# Reshaping a nanobody against a TraR/DksA family regulator

The surface this nanobody covers is mostly helical, with lysines, arginines and glutamates surrounding an exposed tyrosine and a few leucines. It belongs to a TraR/DksA family transcriptional regulator from Myxococcota.

The target, possibly one domain of the protein: MADKKNTTEASEDLDAFEYEEEAELTREDISRLREKLHAERESVKARIERHMAEAMADTDNLPDEMDIATRQSEQAYILRLADKEKKLLREIDHALGKFERGSYGVCEGTGDPIGLKRLELRPWTRYSIEYKEQLEREKGRHR

The starting nanobody: QVQLVESGGGLVQPGRSLRLSCAASGYTISDDVIAWYRQAPGKQRELVASIDDDGDTYYADSVKGRFTISRDNGKNTVYLQMNSLKPEDTAVYYCNVVFTDYWGQGTQVTVSS

The predicted pose of the binder on its target:
């Protein structure tokens, strides 16, 4: 059954309509969220650089042993945070790829919309709240 | 709508305990690094404790051994158990999702004899 006009413009318009409907996002939302995600990518890169520099700062000038131990504990935390930020950077790059594939805003587990409110807070998220909660319950069960 | 709601604050005497809760709605917090911050009058906001998505924790030296952060993903809630409270612990306590700009409204903890 032919569901589309046979012109290239009509086919492209219909495909764009289906994408926006699947994610329940307007074209303006998609453009704004893409821009936001690029900005977040640069922010995360900058935070990683600052955290790595802070964690590597020389402690040779701290002669008090209590100050050195406190500094080392802080350095360990900063490095763990930087590792989580590097993971976040990979999630951001994955999300940016979804714009190219036309699947941004669609839950990777269910195919349902992730939701605009969730994407505005976490534009890199892969899953709807409902699906993520299910995964966490299953993970807890296997432990 | 996404909300972080802190509760469990109050006025207590030194040496007593309180348990703070941070309940998230419209947002699943299990993926994130969640932190408790506090701010005393005239002071800068400071990190108290954090818990990451793997369950690894961090504590400021001033609270180590007295405070415990934990998470219940089934209730979408993070807790801060505060034992052996001191007057220095008096502050507004805030829940924060570390890699976003989202904060709760805060809950007042006052430790006074």
């Amino acid at each position: 059954m032919a569901d589309k006009k046979n012109t290239t413009e009509a086919s492209e318009d219909l495909d764009a309509f289906e994408y926006e409907e699947e994610a329940e996002l307007t074209r303006e939302d998609i453009s704004r969220l893409r821009e936001k995600l690029h900005a977040e990518r640069e922010s995360v890169k900058a935070r990683i650089e600052r955290h790595m520099a802070e964690a590597m700062a020389d402690t040779d000038n701290l002669p008090d042993e209590m100050d050195i131990a406190t500094r080392q504990s802080e350095q360990a935390y900063i490095l763990r945070l930087a590792d989580k930020e590097k993971k976040l950077l990979r999630e951001i790059d994955h999300a940016l790829g979804k714009f190219e594939r036309g699947s941004y805003g669609v839950c990777e587990g269910t195919g349902d919309p992730i939701g605009l409110k969730r994407l505005e807070l976490r534009p890199w998220t892969r899953y709807s709240i409902e699906y993520k909660e299910q995964l966490e319950r299953e993970k807890g069960r296997h432990r | 709508q996404v909300q972080l709601v802190e509760s469990g604050g109050g006025l207590v005497q030194p040496g007593r305990s309180l348990r703070l809760s941070c309940a998230a709605s419209g947002y699943t917090i299990s993926d994130d690094v969640i932190a408790w911050y506090r701010q005393a009058p005239g002071k800068q906001r400071e990190l108290v404790a954090s818990i990451d998505d793997d369950g690894d924790t961090y504590y400021a030296d001033s609270v180590k051994g007295r405070f415990t952060i934990s998470r219940d993903n089934g209730k979408n809630t993070v807790y801060l158990q505060m034992n052996s409270l001191k007057p220095e612990d008096t502050a507004v306590y805030y829940c924060n999702v570390v890699f976003t700009d989202y904060w709760g409204q805060g809950t007042q903890v006052t430790v006074s004899s």

Structures and effects on binding alike are computational calls, not measurements. Numbering runs sequentially along each chain, without an antibody scheme. Each variant is built on and compared with the best design so far, called the template. All replacements are in the binder.

## F99->L

F99 in CDR3 rests against target L81, K84, E85 and L88. What is the expected binding outcome of F99->L?

Probably improved binding, and this variant becomes the template. L99 still touches target K84, and its backbone hydrogen-bonds to target R47. Elsewhere, binder Y27 and D32 lose polar links to target R122, so the contacts do not clearly explain the gain.

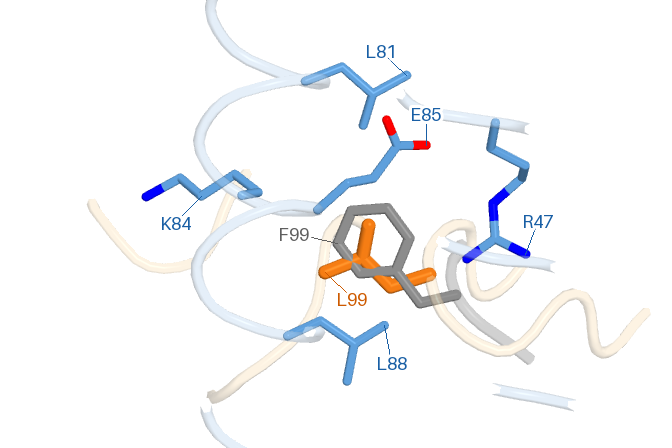
F99->L, with the old side chain gray, the new one orange, and target R47, L81, K84, E85 and L88 blue. The close-ups each come from a single predicted structure, whose polar contacts are dashed; some don't hold up in repeat predictions, and the text doesn't count them.

## S50->Y + D56->H

In CDR2, S50 touches and hydrogen-bonds to target Y77, while D56 lies against target R80. Would you regret ordering S50->Y + D56->H?

Probably; predicted binding gets worse. Y50 reaches target Y77 and L81 without the hydrogen bond, H56 makes no lasting contact, and binder D61 lets go of target T70. Either replacement could be responsible.

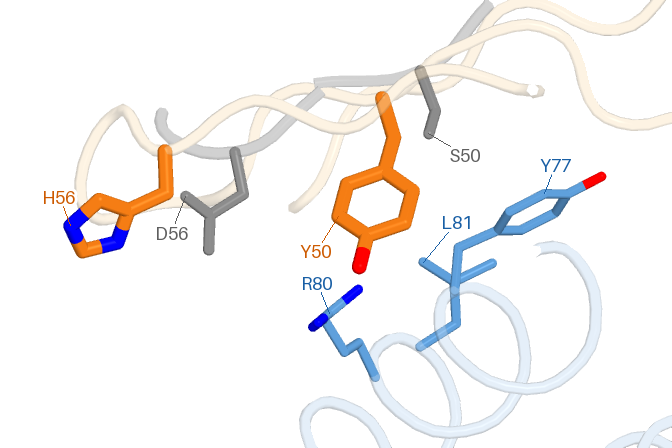
S50->Y + D56->H beside target Y77, R80 and L81.

## D31->L

D31 in CDR1 forms salt bridges with target R122 and K132, but also sits near the like charge of target E136. Is predicted binding worse or better with D31->L?

Far worse. The nanobody can no longer be placed reliably on the target. Leucine cannot form salt bridges, and these probably outweigh any repulsion from the nearby glutamate.

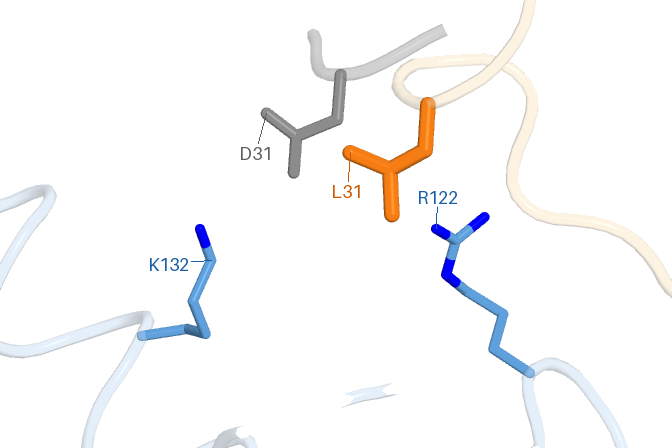
D31->L beside target R122 and K132.

## D31->Y + D52->Q

D31 pairs with target R122 and K132, while D52 in CDR2 pairs with target R80 and touches target K84. What does D31->Y + D52->Q do to predicted affinity?

It lowers it sharply, and no dependable binding arrangement emerges. Removing negative charge opposite both basic patches is the likely cause, though the share of each replacement is unknown.

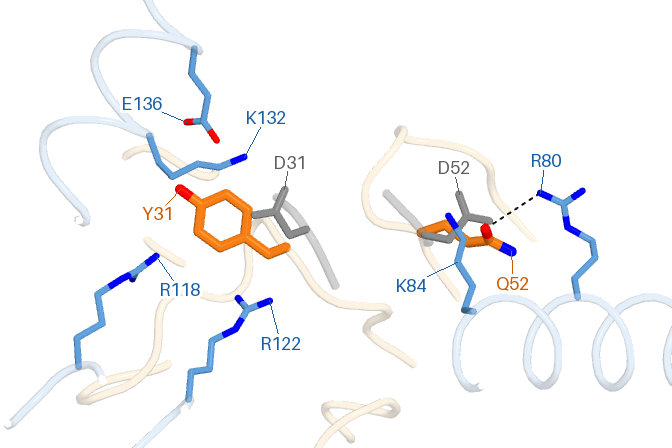
D31->Y + D52->Q among target R80, K84, R122, K132 and E136.

## D31->W + T57->W

Whereas D31 bridges to target R122 and K132, T57 in CDR2 only grazes target R80. Is D31->W + T57->W expected to enhance or reduce affinity?

It is expected to reduce it greatly, and the nanobody's placement becomes uncertain. W57 may contribute, but aliphatic and aromatic replacements of D31 all fare badly, which points to the lost charge.

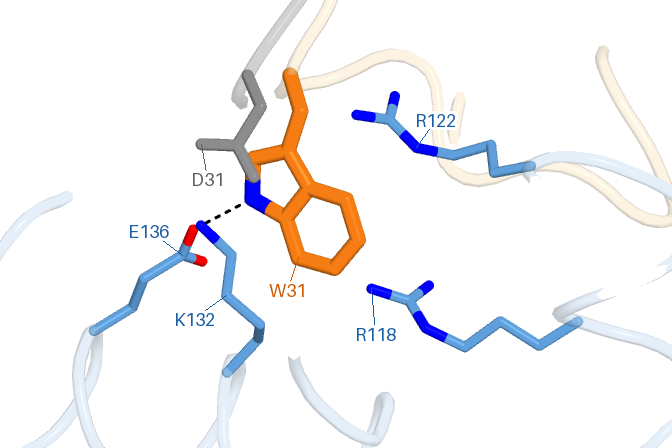
D31->W near target R118, R122, K132 and E136.

## L99->F + T100->A

In CDR3, L99 contacts target R47 and K84, and T100 leans on target W124. True or false: L99->F + T100->A changes predicted binding very little?

False; it deteriorates greatly. F99 recovers its original packing but loses the bond to target R47, A100 leaves target W124, and binder D31 loses its bridge to target R122. Leucine has already outperformed phenylalanine here, so the reversal probably explains some of the drop, and trimming T100 may add to it.

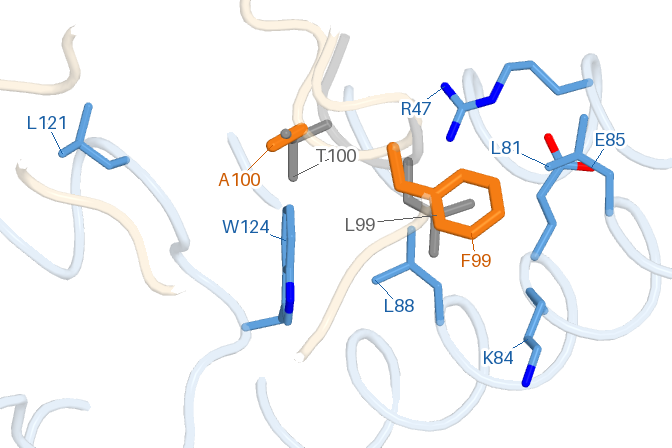
L99->F + T100->A with target R47, L81, K84, E85, L88 and W124.

## S50->A + T57->V

S50 hydrogen-bonds to target Y77, and T57 brushes target R80. What binding outcome should you expect from S50->A + T57->V?

Probably diminished binding. A50 still touches target Y77 but has no hydroxyl to bond with it, and V57 has no stable partner. The missing hydrogen bond is a plausible cause, although its effect is not isolated.

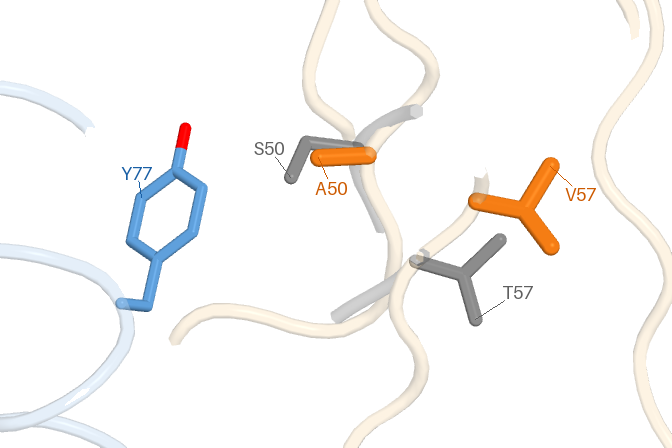
S50->A + T57->V beside target Y77.

## S30->Q + S50->L

S30 in CDR1 lies just within reach of target K132 and E136, while S50 sits against target Y77. Binding-wise, is S30->Q + S50->L an order you would regret?

Probably; predicted binding gets far worse, with no trustworthy docking. Leucine may crowd a spot suited to a small hydroxyl side chain, though Q30 could also matter.

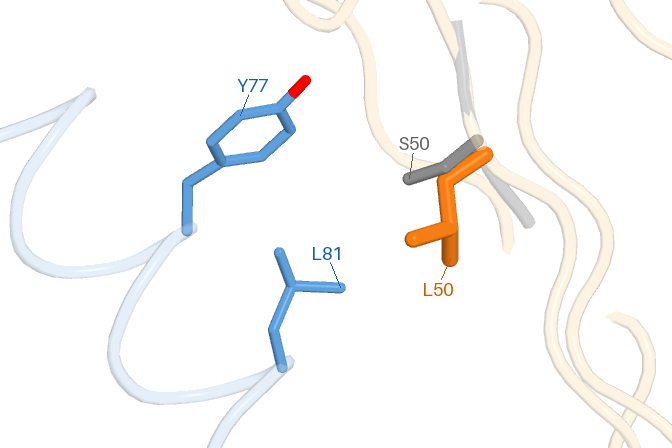
S50->L near target Y77 and L81.

## Y58->R

Y58 in CDR2 lies against target Y77. Does modelled binding get worse or better with Y58->R?

Much worse, and the complex has no well-defined arrangement. Arginine gives up the contact between aromatic rings and brings positive charge toward a helix bearing target R80 and K84, both plausible penalties.

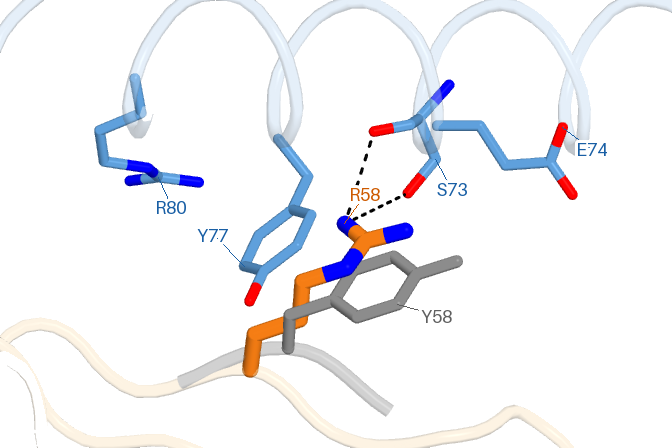
Y58->R with target S73, E74, Y77 and R80.

## Y58->M

Methionine offers a flexible, uncharged alternative to the ring that meets target Y77. What does Y58->M do to computed affinity?

It lowers it greatly. M58 touches target Y77 and R80, but the nanobody shifts. Despite new contacts for binder D31 and L99, binder D53 and D54 lose their salt bridges to target K84. The ring may help hold CDR2 in position.

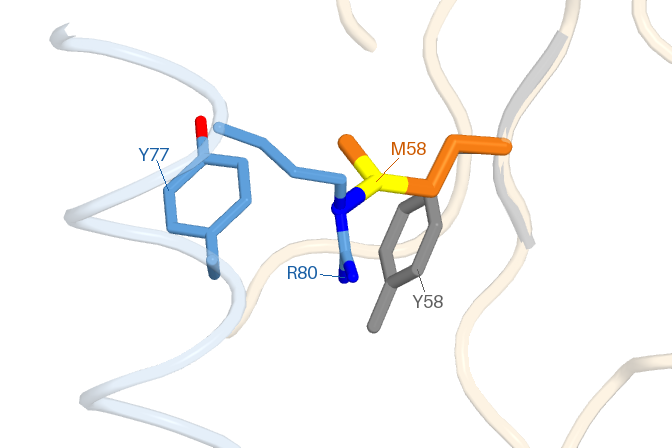
Y58->M near target Y77 and R80, with the old binder laid onto the new pose.

## T28->A + V33->W

In CDR1, T28 skims target R118 and I129, and V33 nestles against target L81 and K84. Should T28->A + V33->W enhance or reduce affinity?

It is expected to reduce it. A28 remains marginal, while W33 spreads across target Y77, R80, L81 and K84. The contacts do not explain the loss, but they show that touching more surface need not help.

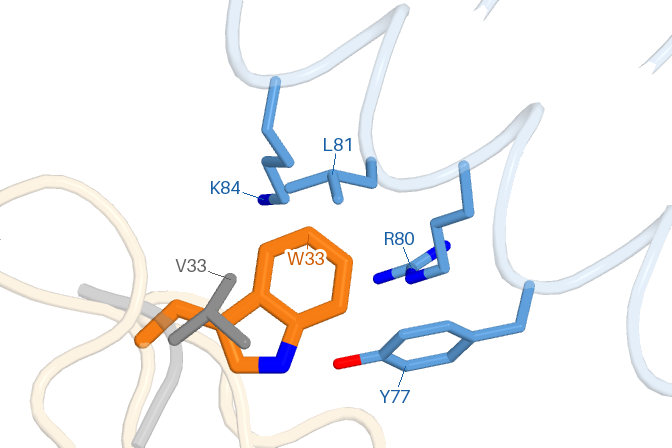
V33->W with target Y77, R80, L81 and K84.

## T28->W + D56->I

T28 hardly reaches target R118 and I129, and D56 rests on target R80. True or false: T28->W + D56->I leaves predicted binding about the same?

False; it improves, and both replacements enter the template. W28 settles against target I129 and E133, while I56 keeps the contact with target R80. Tryptophan may cover underused surface, and isoleucine may suit the arginine's hydrocarbon stem, but neither can be credited alone.

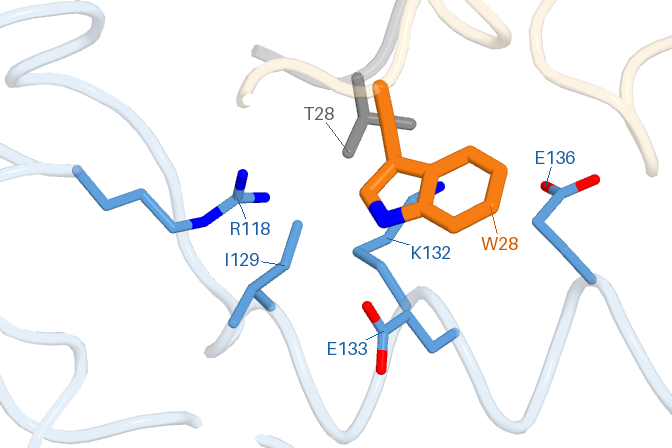
T28->W among target R118, I129, K132, E133 and E136.

## V98->M + Y102->M

In CDR3, V98 touches target L81, while Y102 lies on target L121 and hydrogen-bonds to its backbone. What is the expected outcome of V98->M + Y102->M?

Probably diminished binding. M98 keeps target L81, but M102 holds nothing consistently, and binder L99 loses its bond to target R47. Losing the tyrosine's ring and hydroxyl seems a reasonable explanation, though M98 may share the blame.

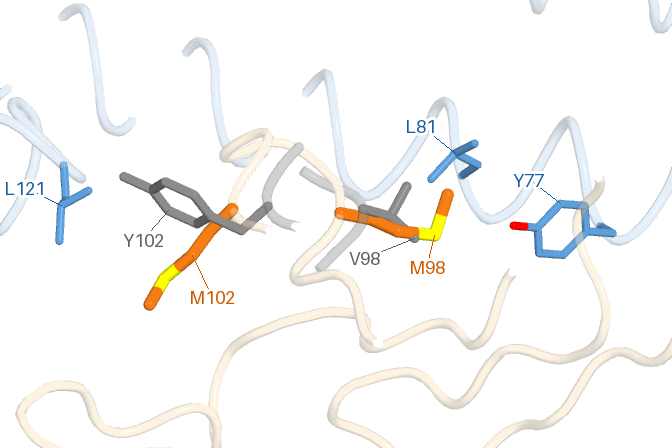
V98->M + Y102->M with target Y77, L81 and L121.

## Y58->L

In the present template, Y58 covers target S73, E74 and Y77. Would you regret ordering Y58->L?

Probably; predicted binding gets worse. L58 retains only target Y77, and binder W28 slips off target I129. Leucine apparently cannot span this stretch of helix as tyrosine does.

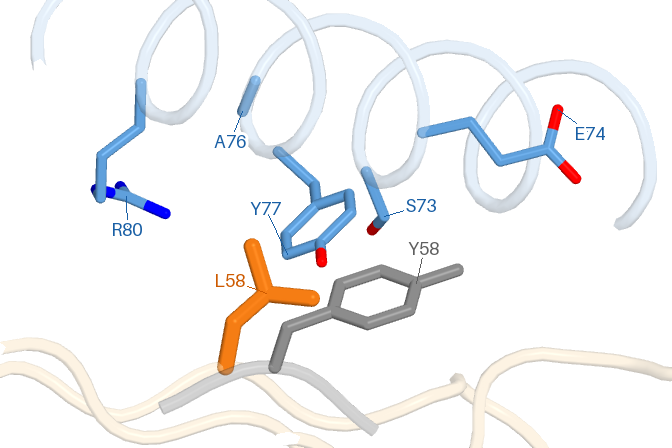
Y58->L beside target S73, E74, A76, Y77 and R80.

## G26->S + I29->F

In CDR1, G26 grazes target L121, and I29 has no regular partner on the target. Is predicted binding worse or better with G26->S + I29->F?

Better, and both are kept. S26 only brushes target K117, L121 and I129, and F29 makes no lasting contact. Elsewhere, binder Y27 gains packing against target L121, binder D32 a salt bridge to target R122, and binder S50 a hydrogen bond to target Y77. The benefit may be indirect, through the shape of CDR1.

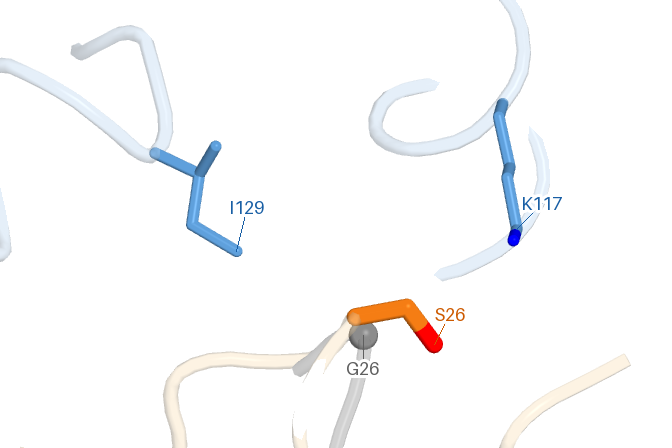
G26->S near target K117 and I129.

## What this target wants

The best design overall: QVQLVESGGGLVQPGRSLRLSCAASSYWFSDDVIAWYRQAPGKQRELVASIDDDGITYYADSVKGRFTISRDNGKNTVYLQMNSLKPEDTAVYYCNVVLTDYWGQGTQVTVSS

It carries G26->S + T28->W + I29->F + D56->I + F99->L and is predicted to bind far better than the starting nanobody, through a confidently modelled interface.

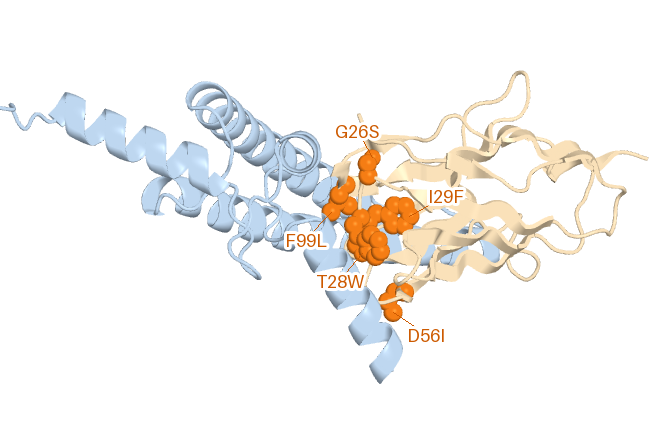
The final complex, with the target pale blue, the binder pale orange, and side chains that differ from the start as orange spheres.

The predictions favor acidic side chains opposite the target's basic patches. Binder D31 and D32 face target K132 and R122, while binder D52, D53 and D54 face target R80, K84 and K87. The evidence is strongest for D31, since D52 changes only alongside it and the others are untested.

Around target Y77, they favor tyrosine at binder position 58 and a small hydrogen-bonding serine at 50. Target L121 is served by binder Y27 and Y102, and target W124 by binder T100. Near target L81 and K84, modest aliphatic side chains such as binder V33, V98 and L99 appear preferable to larger ones. There is room for bulk at binder W28, beside target I129, and for a hydrophobe at binder I56.

The predictions argue against neutralizing D31, swapping Y58 for a nonaromatic residue or, on evidence from paired replacements, giving up S50, T100 or Y102 or enlarging V33.